Refining a helical minibinder against a DinI family protein

The target was a protein of the DinI family, or possibly one domain of it. Its binding site combined a largely nonpolar patch, built from strands, loops and helices, with a charged and polar edge along one helix and the loop that follows it.

Target sequence: MLRIDIIFSSNQKGMMPPGIFEALEKEIDRKLRAQYQDMNVRIAWGTNASMSATGGKNDKDNKKVKEILQEIMEDDGWIPEVEGASDDVEYFDK

Starting binder, 65 residues: MTIEEVRKIFKKKIKKIRKIYEELLKEKGGDEEDEEEIFELMLIMLLEAQMEIIVLYYKVKKANQ

In silico complex, binder last:
């Protein structure tokens, strides 16, 4: 079973638009589900950002999955438009 | 700031991250475990860049509405 775990840093939680995790899951499904039908995707908040892909058939499959994840992270076309957006969005401040 | 300017910032961040990846691969490459670890590090840097850009996109889109 292919397993993808993505952790977003929680220090930006209040600044992120609603539905961003769902949008990312849909994009991962769009790119990978046809080849990896038995795939589990988990996206959550955590202390530190992280990304892993494990449980492919072999090292070549795990590498392919990570290359597709790279493509997704380098693309901004899946980021949802702001519809019914939160009225409390503040700029990022660290 | 415009959406196009945000895209330029994003592409600049991606180029910097790829350069870091290539430099690390040059220094530590040749072992499949090290190369996989370096690639995973690149993915984390890309995730962080993506998060920053998502925030910036929505800030600019709200300002333009």
């Amino acid at each position: 079973m292919l397993r993808i775990d993505i952790i977003f840093s929680s220090n930006q939680k209040g600044m992120m638009p609603p539905g961003i995790f769902e949008a990312l899951e849909k994009e991962i499904d769009r790119k990978l589900r046809a080849q990896y039908q038995d795939m589990n995707v988990r996206i959550a908040w955590g202390t530190n950002a992280s990304m892993s892909a494990t449980g492919g058939k072999n090292d070549k499959d795990n590498k392919k999955v990570k290359e597709i994840l790279q493509e997704i992270m380098e693309d901004d076309g899946w980021i949802p438009e702001v519809e019914g957006a939160s009225d409390d969005v503040e700029y990022f401040d660290k | 700031m415009t959406i196009e300017e945000v895209r330029k910032i994003f592409k600049k961040k991606i180029k910097k991250i790829r350069k870091i990846y290539e430099e690390l691969l040059k220094e530590k490459g040749g072992d499949e475990e090290d190369e996989e670890e370096i690639f995973e590090l690149m993915l984390i840097m890309l995730l962080e860049a993506q998060m920053e850009i998502i925030v910036l996109y929505y800030k600019v889109k709200k300002a333009n509405q």

The binder's second helix supplied most of the starting interface. Its L43, L47, M51 and I54 lay against target residues including F8, M16, M51 and M73, while its E36 and E40 paired with target K66. From the first helix, binder R7 and R18 formed salt bridges with target D76 and E74, respectively. All the complexes described here were computer models, and every binding outcome was predicted from them rather than measured.

Round 1. I54M was predicted to be equivalent to the starting design. In the second helix, the isoleucine had rested against target M16, P17, I20 and I79. The longer, more flexible methionine kept those partners and reached target F8 and W78, while binder L47 and Y58 also extended their contacts. Touching more of the target brought no evident advantage, and the swap was dropped.

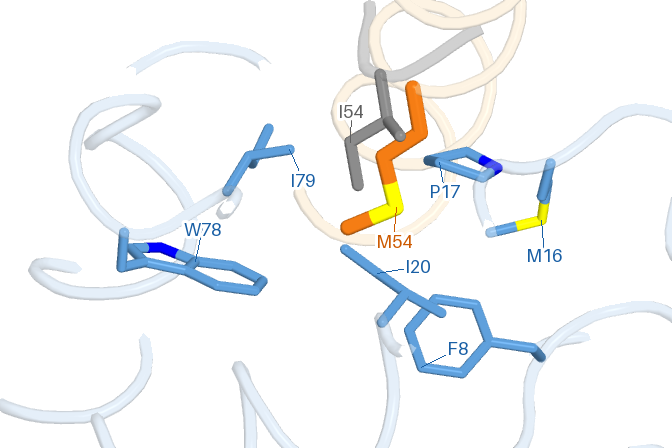
I54M among target F8, M16, P17, I20, W78 and I79, with the old side chain in gray, the new one in orange and target residues in blue. Dashes in these pictures mark polar contacts in a single prediction; only those that persist from model to model count as bonds in the text.

Round 2. For K12M, the computed verdict was neutral for binding. Neither lysine nor methionine at this first-helix position made lasting contact with the target, which may explain why removing the charge mattered little. A contact appeared elsewhere, between binder K61 and target E81, but the starting design remained the best so far.

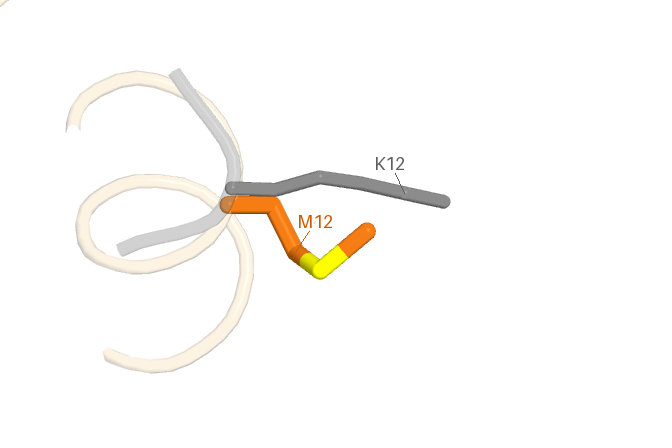
K12M on the binder, with no target residue near enough to be drawn.

Round 3. The modeled complex suggested that R7K left binding essentially unchanged. Lysine formed the same salt bridge from the first helix to target D76 that arginine had, so either positive side chain appeared to serve. Arginine was retained.

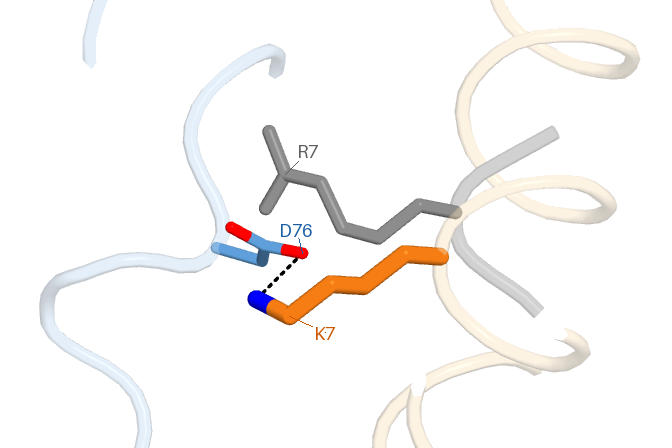
R7K beside target D76.

Round 4. The model estimated that K59I did not change binding. This second-helix residue had no stable partner on the target as either lysine or isoleucine. The added nonpolar surface presumably had little to bury itself against, and the swap was not kept.

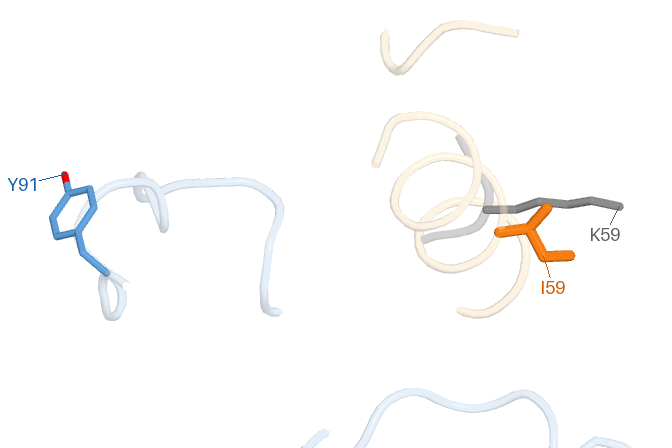
K59I shown with target Y91.

Round 5. R18K/K62Y, set against the best design so far, was predicted to be equivalent. Lysine at binder position 18 preserved the salt bridge to target E74 and also lay against that residue. Position 62, near the end of the second helix, stayed out of the interface with either side chain. Neither swap was carried forward.

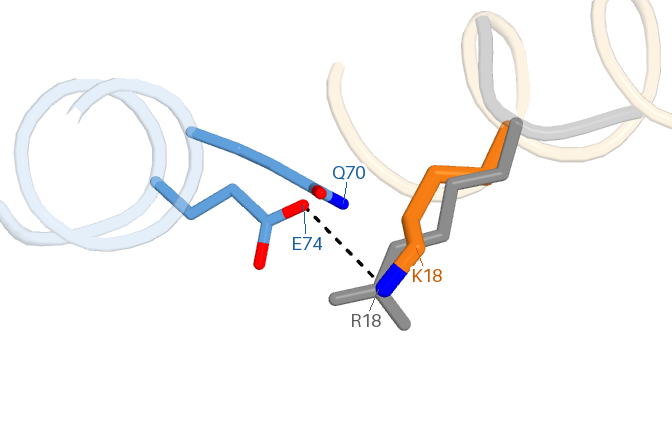
R18K near target Q70 and E74.

Round 6. The predicted verdict on E36D/I44V was neutral. Both swaps shortened a second-helix side chain by one carbon without altering its character. The acid at position 36 switched its salt bridge from target K66 to K63, and valine covered target A49 and S50 as isoleucine had. The site seemed to accommodate the shorter pair, but the original residues stayed.

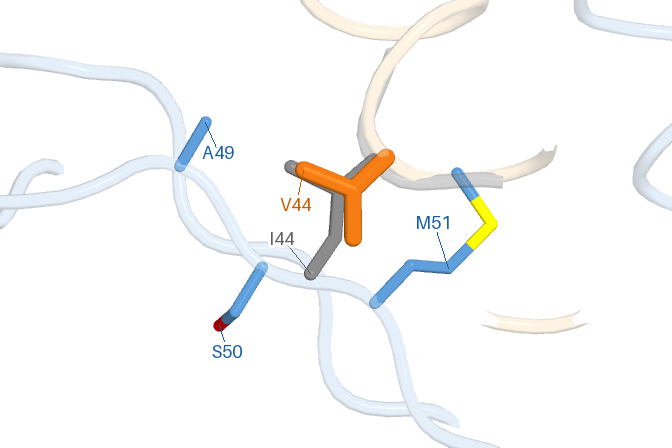
I44V beside target A49, S50 and M51.

Round 7. Modeling suggested that F10N/Q50K neither tightened nor loosened binding. In the first helix, F10 had lain across target E74, D75 and D76. The smaller asparagine only grazed E74 and D76, and binder R7 lost its salt bridge to D76. In the second helix, lysine reproduced Q50's hydrogen bonds to the backbone of target M73 and D75, along with its packing against M73 and W78. Either the lost contacts were worth little or the lysine compensated for them. The pair was set aside.

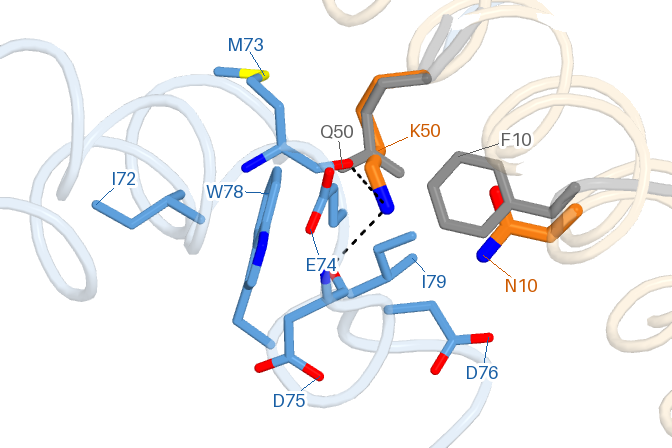
Q50K and F10N around target M73, E74, D75, D76 and W78.

Round 8. By the model's estimate, E40D/E48Q did not alter binding. In the second helix, the shorter aspartate held the salt bridge to target K66 but no longer packed against it. Glutamine at position 48 just brushed target A49, and binder I44 lost touch with target S50. These small packing contacts appeared dispensable, though nothing was gained and the swaps were dropped.

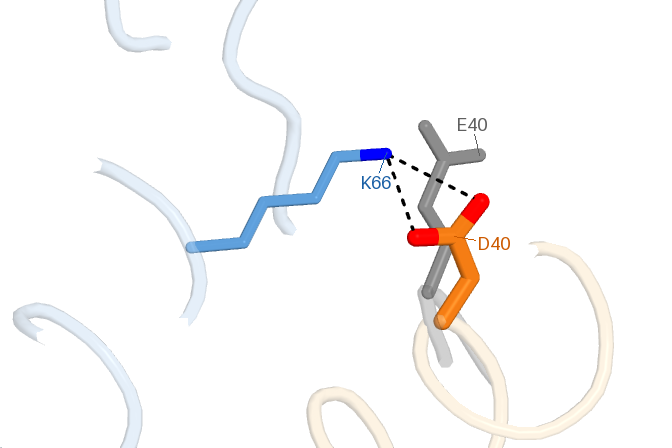
E40D next to target K66.

Round 9. R7K/E36D was computed to be on a par with the best design so far. Binder K7 again paired with target D76, but this time D36 found no steady partner. The salt bridge from binder E36 to target K66 was therefore probably a minor contributor. The starting sequence stood.

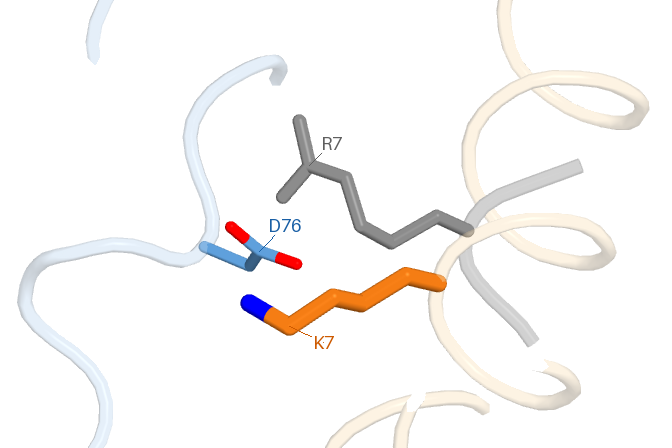
R7K shown with target D76.

Round 10. For R18K alone, the verdict was a neutral effect on predicted binding. As in round 5, lysine rested on target E74 and kept the salt bridge. A positive charge seemed to suit this acidic neighbor in either form, and arginine stayed.

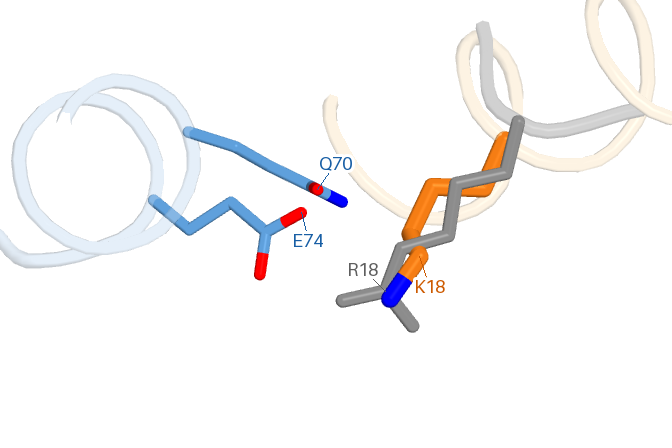
R18K alongside target Q70 and E74.

Round 11. The modeling suggested that I14Y/L43Y greatly loosened binding. I14, in the first helix, had touched target E74, while L43, in the second, had nestled among target M51, K66, L69 and Q70. With both tyrosines present, the binder could not be placed reliably on the target, so no new contacts could be read. A bulky ring with a polar hydroxyl plausibly failed to fit the space around L43, but position 14 may have shared or caused the loss. Both swaps were rejected.

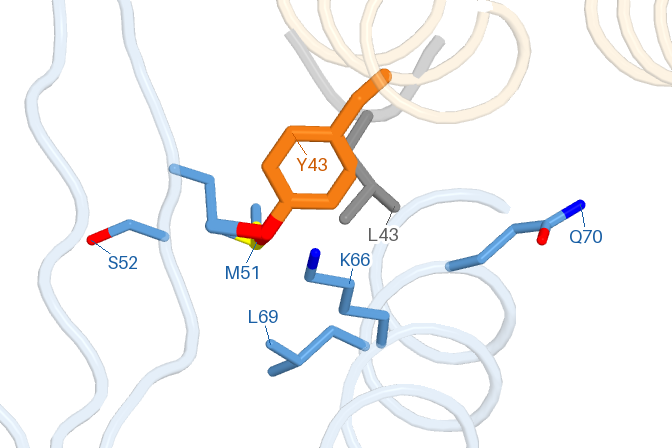
L43Y with target M51, S52, K66, L69 and Q70.

Round 12. The model estimated that F10H/K61Y boosted binding. Histidine kept a ring against target E74 and, while giving up phenylalanine's contacts with D75 and D76, added a hydrogen bond to the backbone of target M73. Late in the second helix, Y61 lay against target E81, whereas lysine had touched V82. Binder Y58 also gained target M15 and P18, and I44 lost A49. Histidine's ability both to pack and to hydrogen-bond may have helped, since asparagine in round 7 had done little of either here, but Y61 could also have been responsible. Both swaps were carried forward.

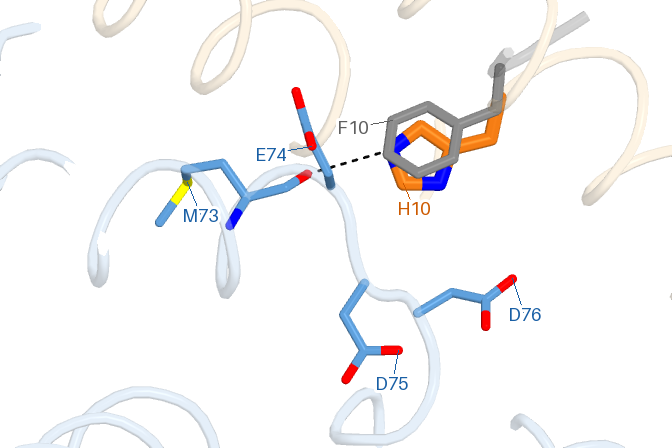
F10H near target M73, E74, D75 and D76.

Round 13. V55I, compared with the new best design so far, was predicted to bind more weakly. At this second-helix position, both valine and isoleucine touched target Q12, M15 and M16. Binder I44 regained target A49, but Y58 lost M15. The extra carbon may have crowded the region around target M15, although the contacts alone did not settle the cause. Valine was kept.

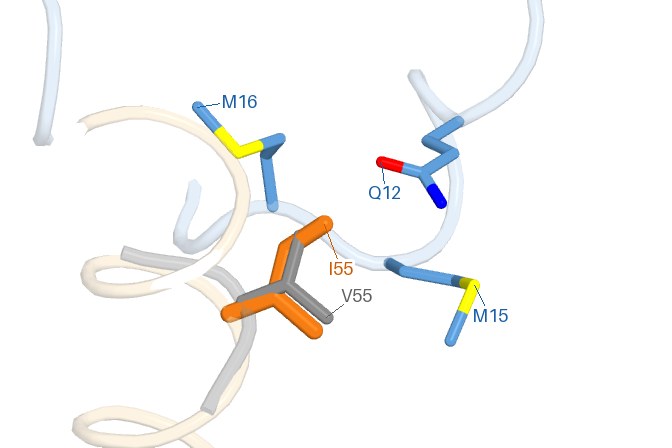
V55I against target Q12, M15 and M16.

Round 14. The computed verdict on F39Y/M51Q was stabilizing for binding. Both swaps lay in the binder's second helix. F39 had packed against target K66, E67 and Q70, whereas tyrosine leaned on K66 and hydrogen-bonded to Q70. Glutamine at position 51 kept methionine's contacts with target F8, S9 and M16, gave up Q12, and added a hydrogen bond to the S9 backbone. Elsewhere, binder I44 recovered target A49, while E40 stopped packing against K66 and V55 against M16. Each new residue roughly preserved the old shape while adding a polar group that found a partner, a likely source of the gain, though neither was tested alone. Both were adopted.

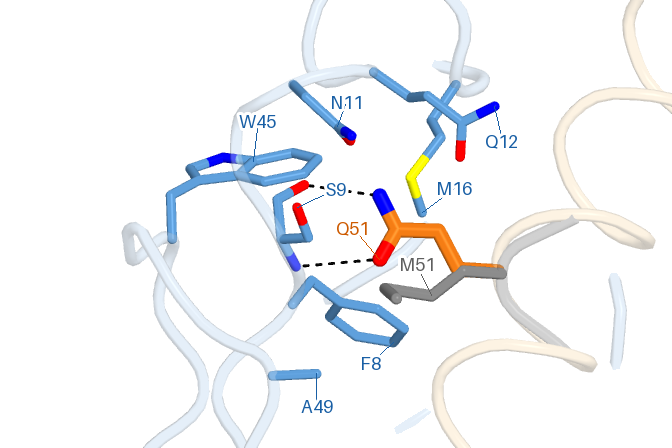
Binder M51Q among target residues including F8, S9, Q12 and M16.

Round 15. The modeled complex indicated that Q50R/Y58N loosened binding. Binder Q50 had been hydrogen-bonding to the backbone of target I72, M73 and D75. Arginine still lay against M73 and W78 but kept only the bond to D75. Further along the second helix, Y58 had covered target M15 through P18, whereas asparagine packed only against P17 and bonded to the M15 backbone. Binder Y57 also lost its hydrogen bond and packing with target D76. The missing bonds, the missing ring or both could have accounted for the decline, and the pair was rejected.

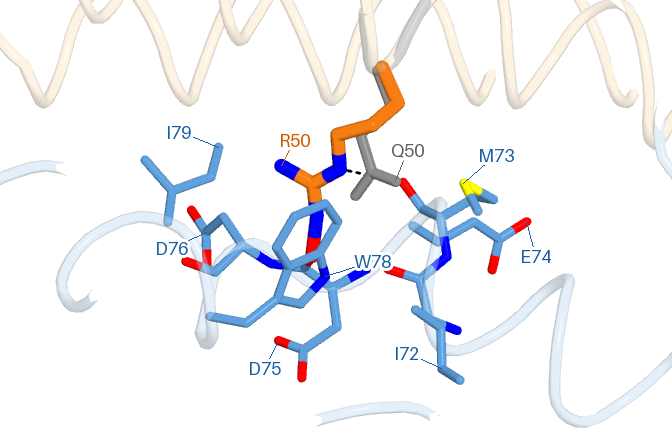
Q50R beside target residues including I72, M73, D75 and W78.

Round 16. The model estimated that I3A strengthened binding. Neither isoleucine nor alanine, near the start of the first helix, held a steady contact with the target, so the contacts did not explain the gain. An indirect effect on how the helix sat was possible. The swap joined the best design so far.

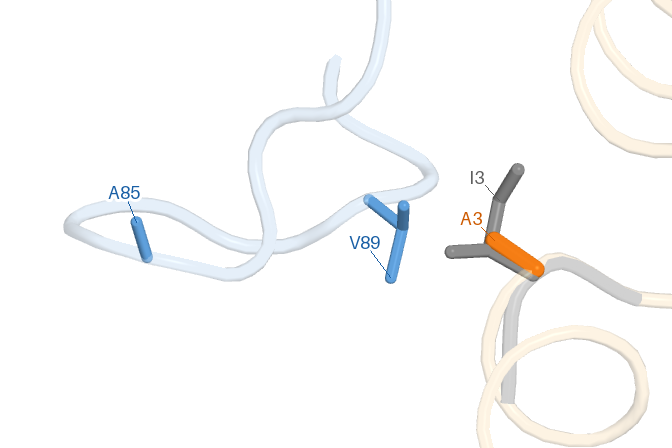
I3A shown with target A85 and V89.

Round 17. E40D/M42F was predicted to be equivalent to the best design so far. In the second helix, aspartate maintained the salt bridge to target K66, and phenylalanine settled against target Q70, which methionine had only skimmed. Binder L46 lost its own contact with Q70, and the contact with target S50 passed from binder L47 to I44. Packing seemed merely to have been redistributed, and neither swap was kept.

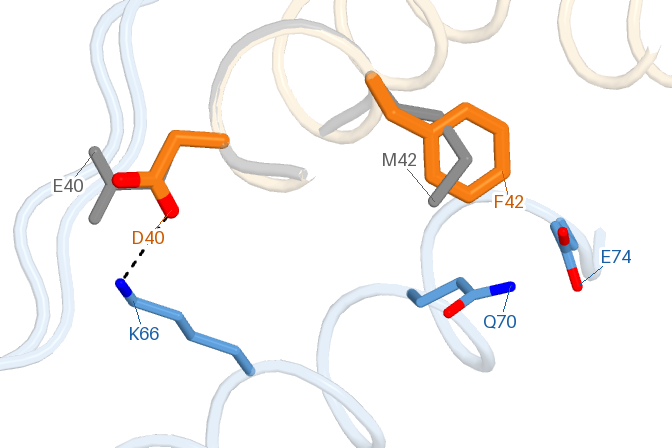
M42F and E40D near target K66, Q70 and E74.

The best design overall was the one from round 16, carrying I3A/F10H/F39Y/M51Q/K61Y. It was predicted to bind far better than the starting design, and its interface was modeled with confidence.

Final binder: MTAEEVRKIHKKKIKKIRKIYEELLKEKGGDEEDEEEIYELMLIMLLEAQQEIIVLYYKVYKANQ

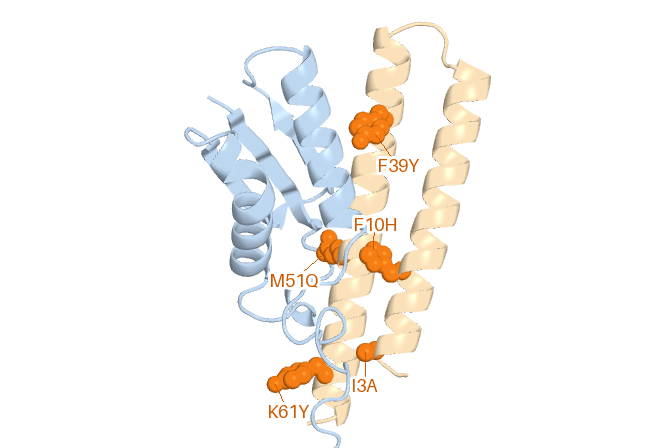
The whole final complex, with the target in pale blue, the binder in pale orange and the side chains that differ from the start as orange spheres.

Against this target, the predictions favored a helix with a nonpolar center. Binder L43 and L46 lay along the target helix around Q70, L47 met target I6, F8, M51 and M73, and I54 sat between the target's M16 and W78 regions, where methionine also served. Beside them, binder Y57 engaged target D76 and I79, Y58 covered M15 through P18, and Y61 rested on E81. Valine was preferred to isoleucine at position 55, as was alanine at position 3.

Around that center, the favored designs carried side chains able to hydrogen-bond: binder H10 and Q50 to the target backbone around M73, Q51 to the backbone of S9, and Y39 to Q70. At the edge, binder positions 7 and 18 accepted arginine or lysine opposite target D76 and E74, and position 40 accepted either acid opposite K66, so such exchanges offered little. The predictions argued against extra bulk at position 55, against tyrosines at 14 and 43 together, and against combining arginine at 50 with asparagine at 58.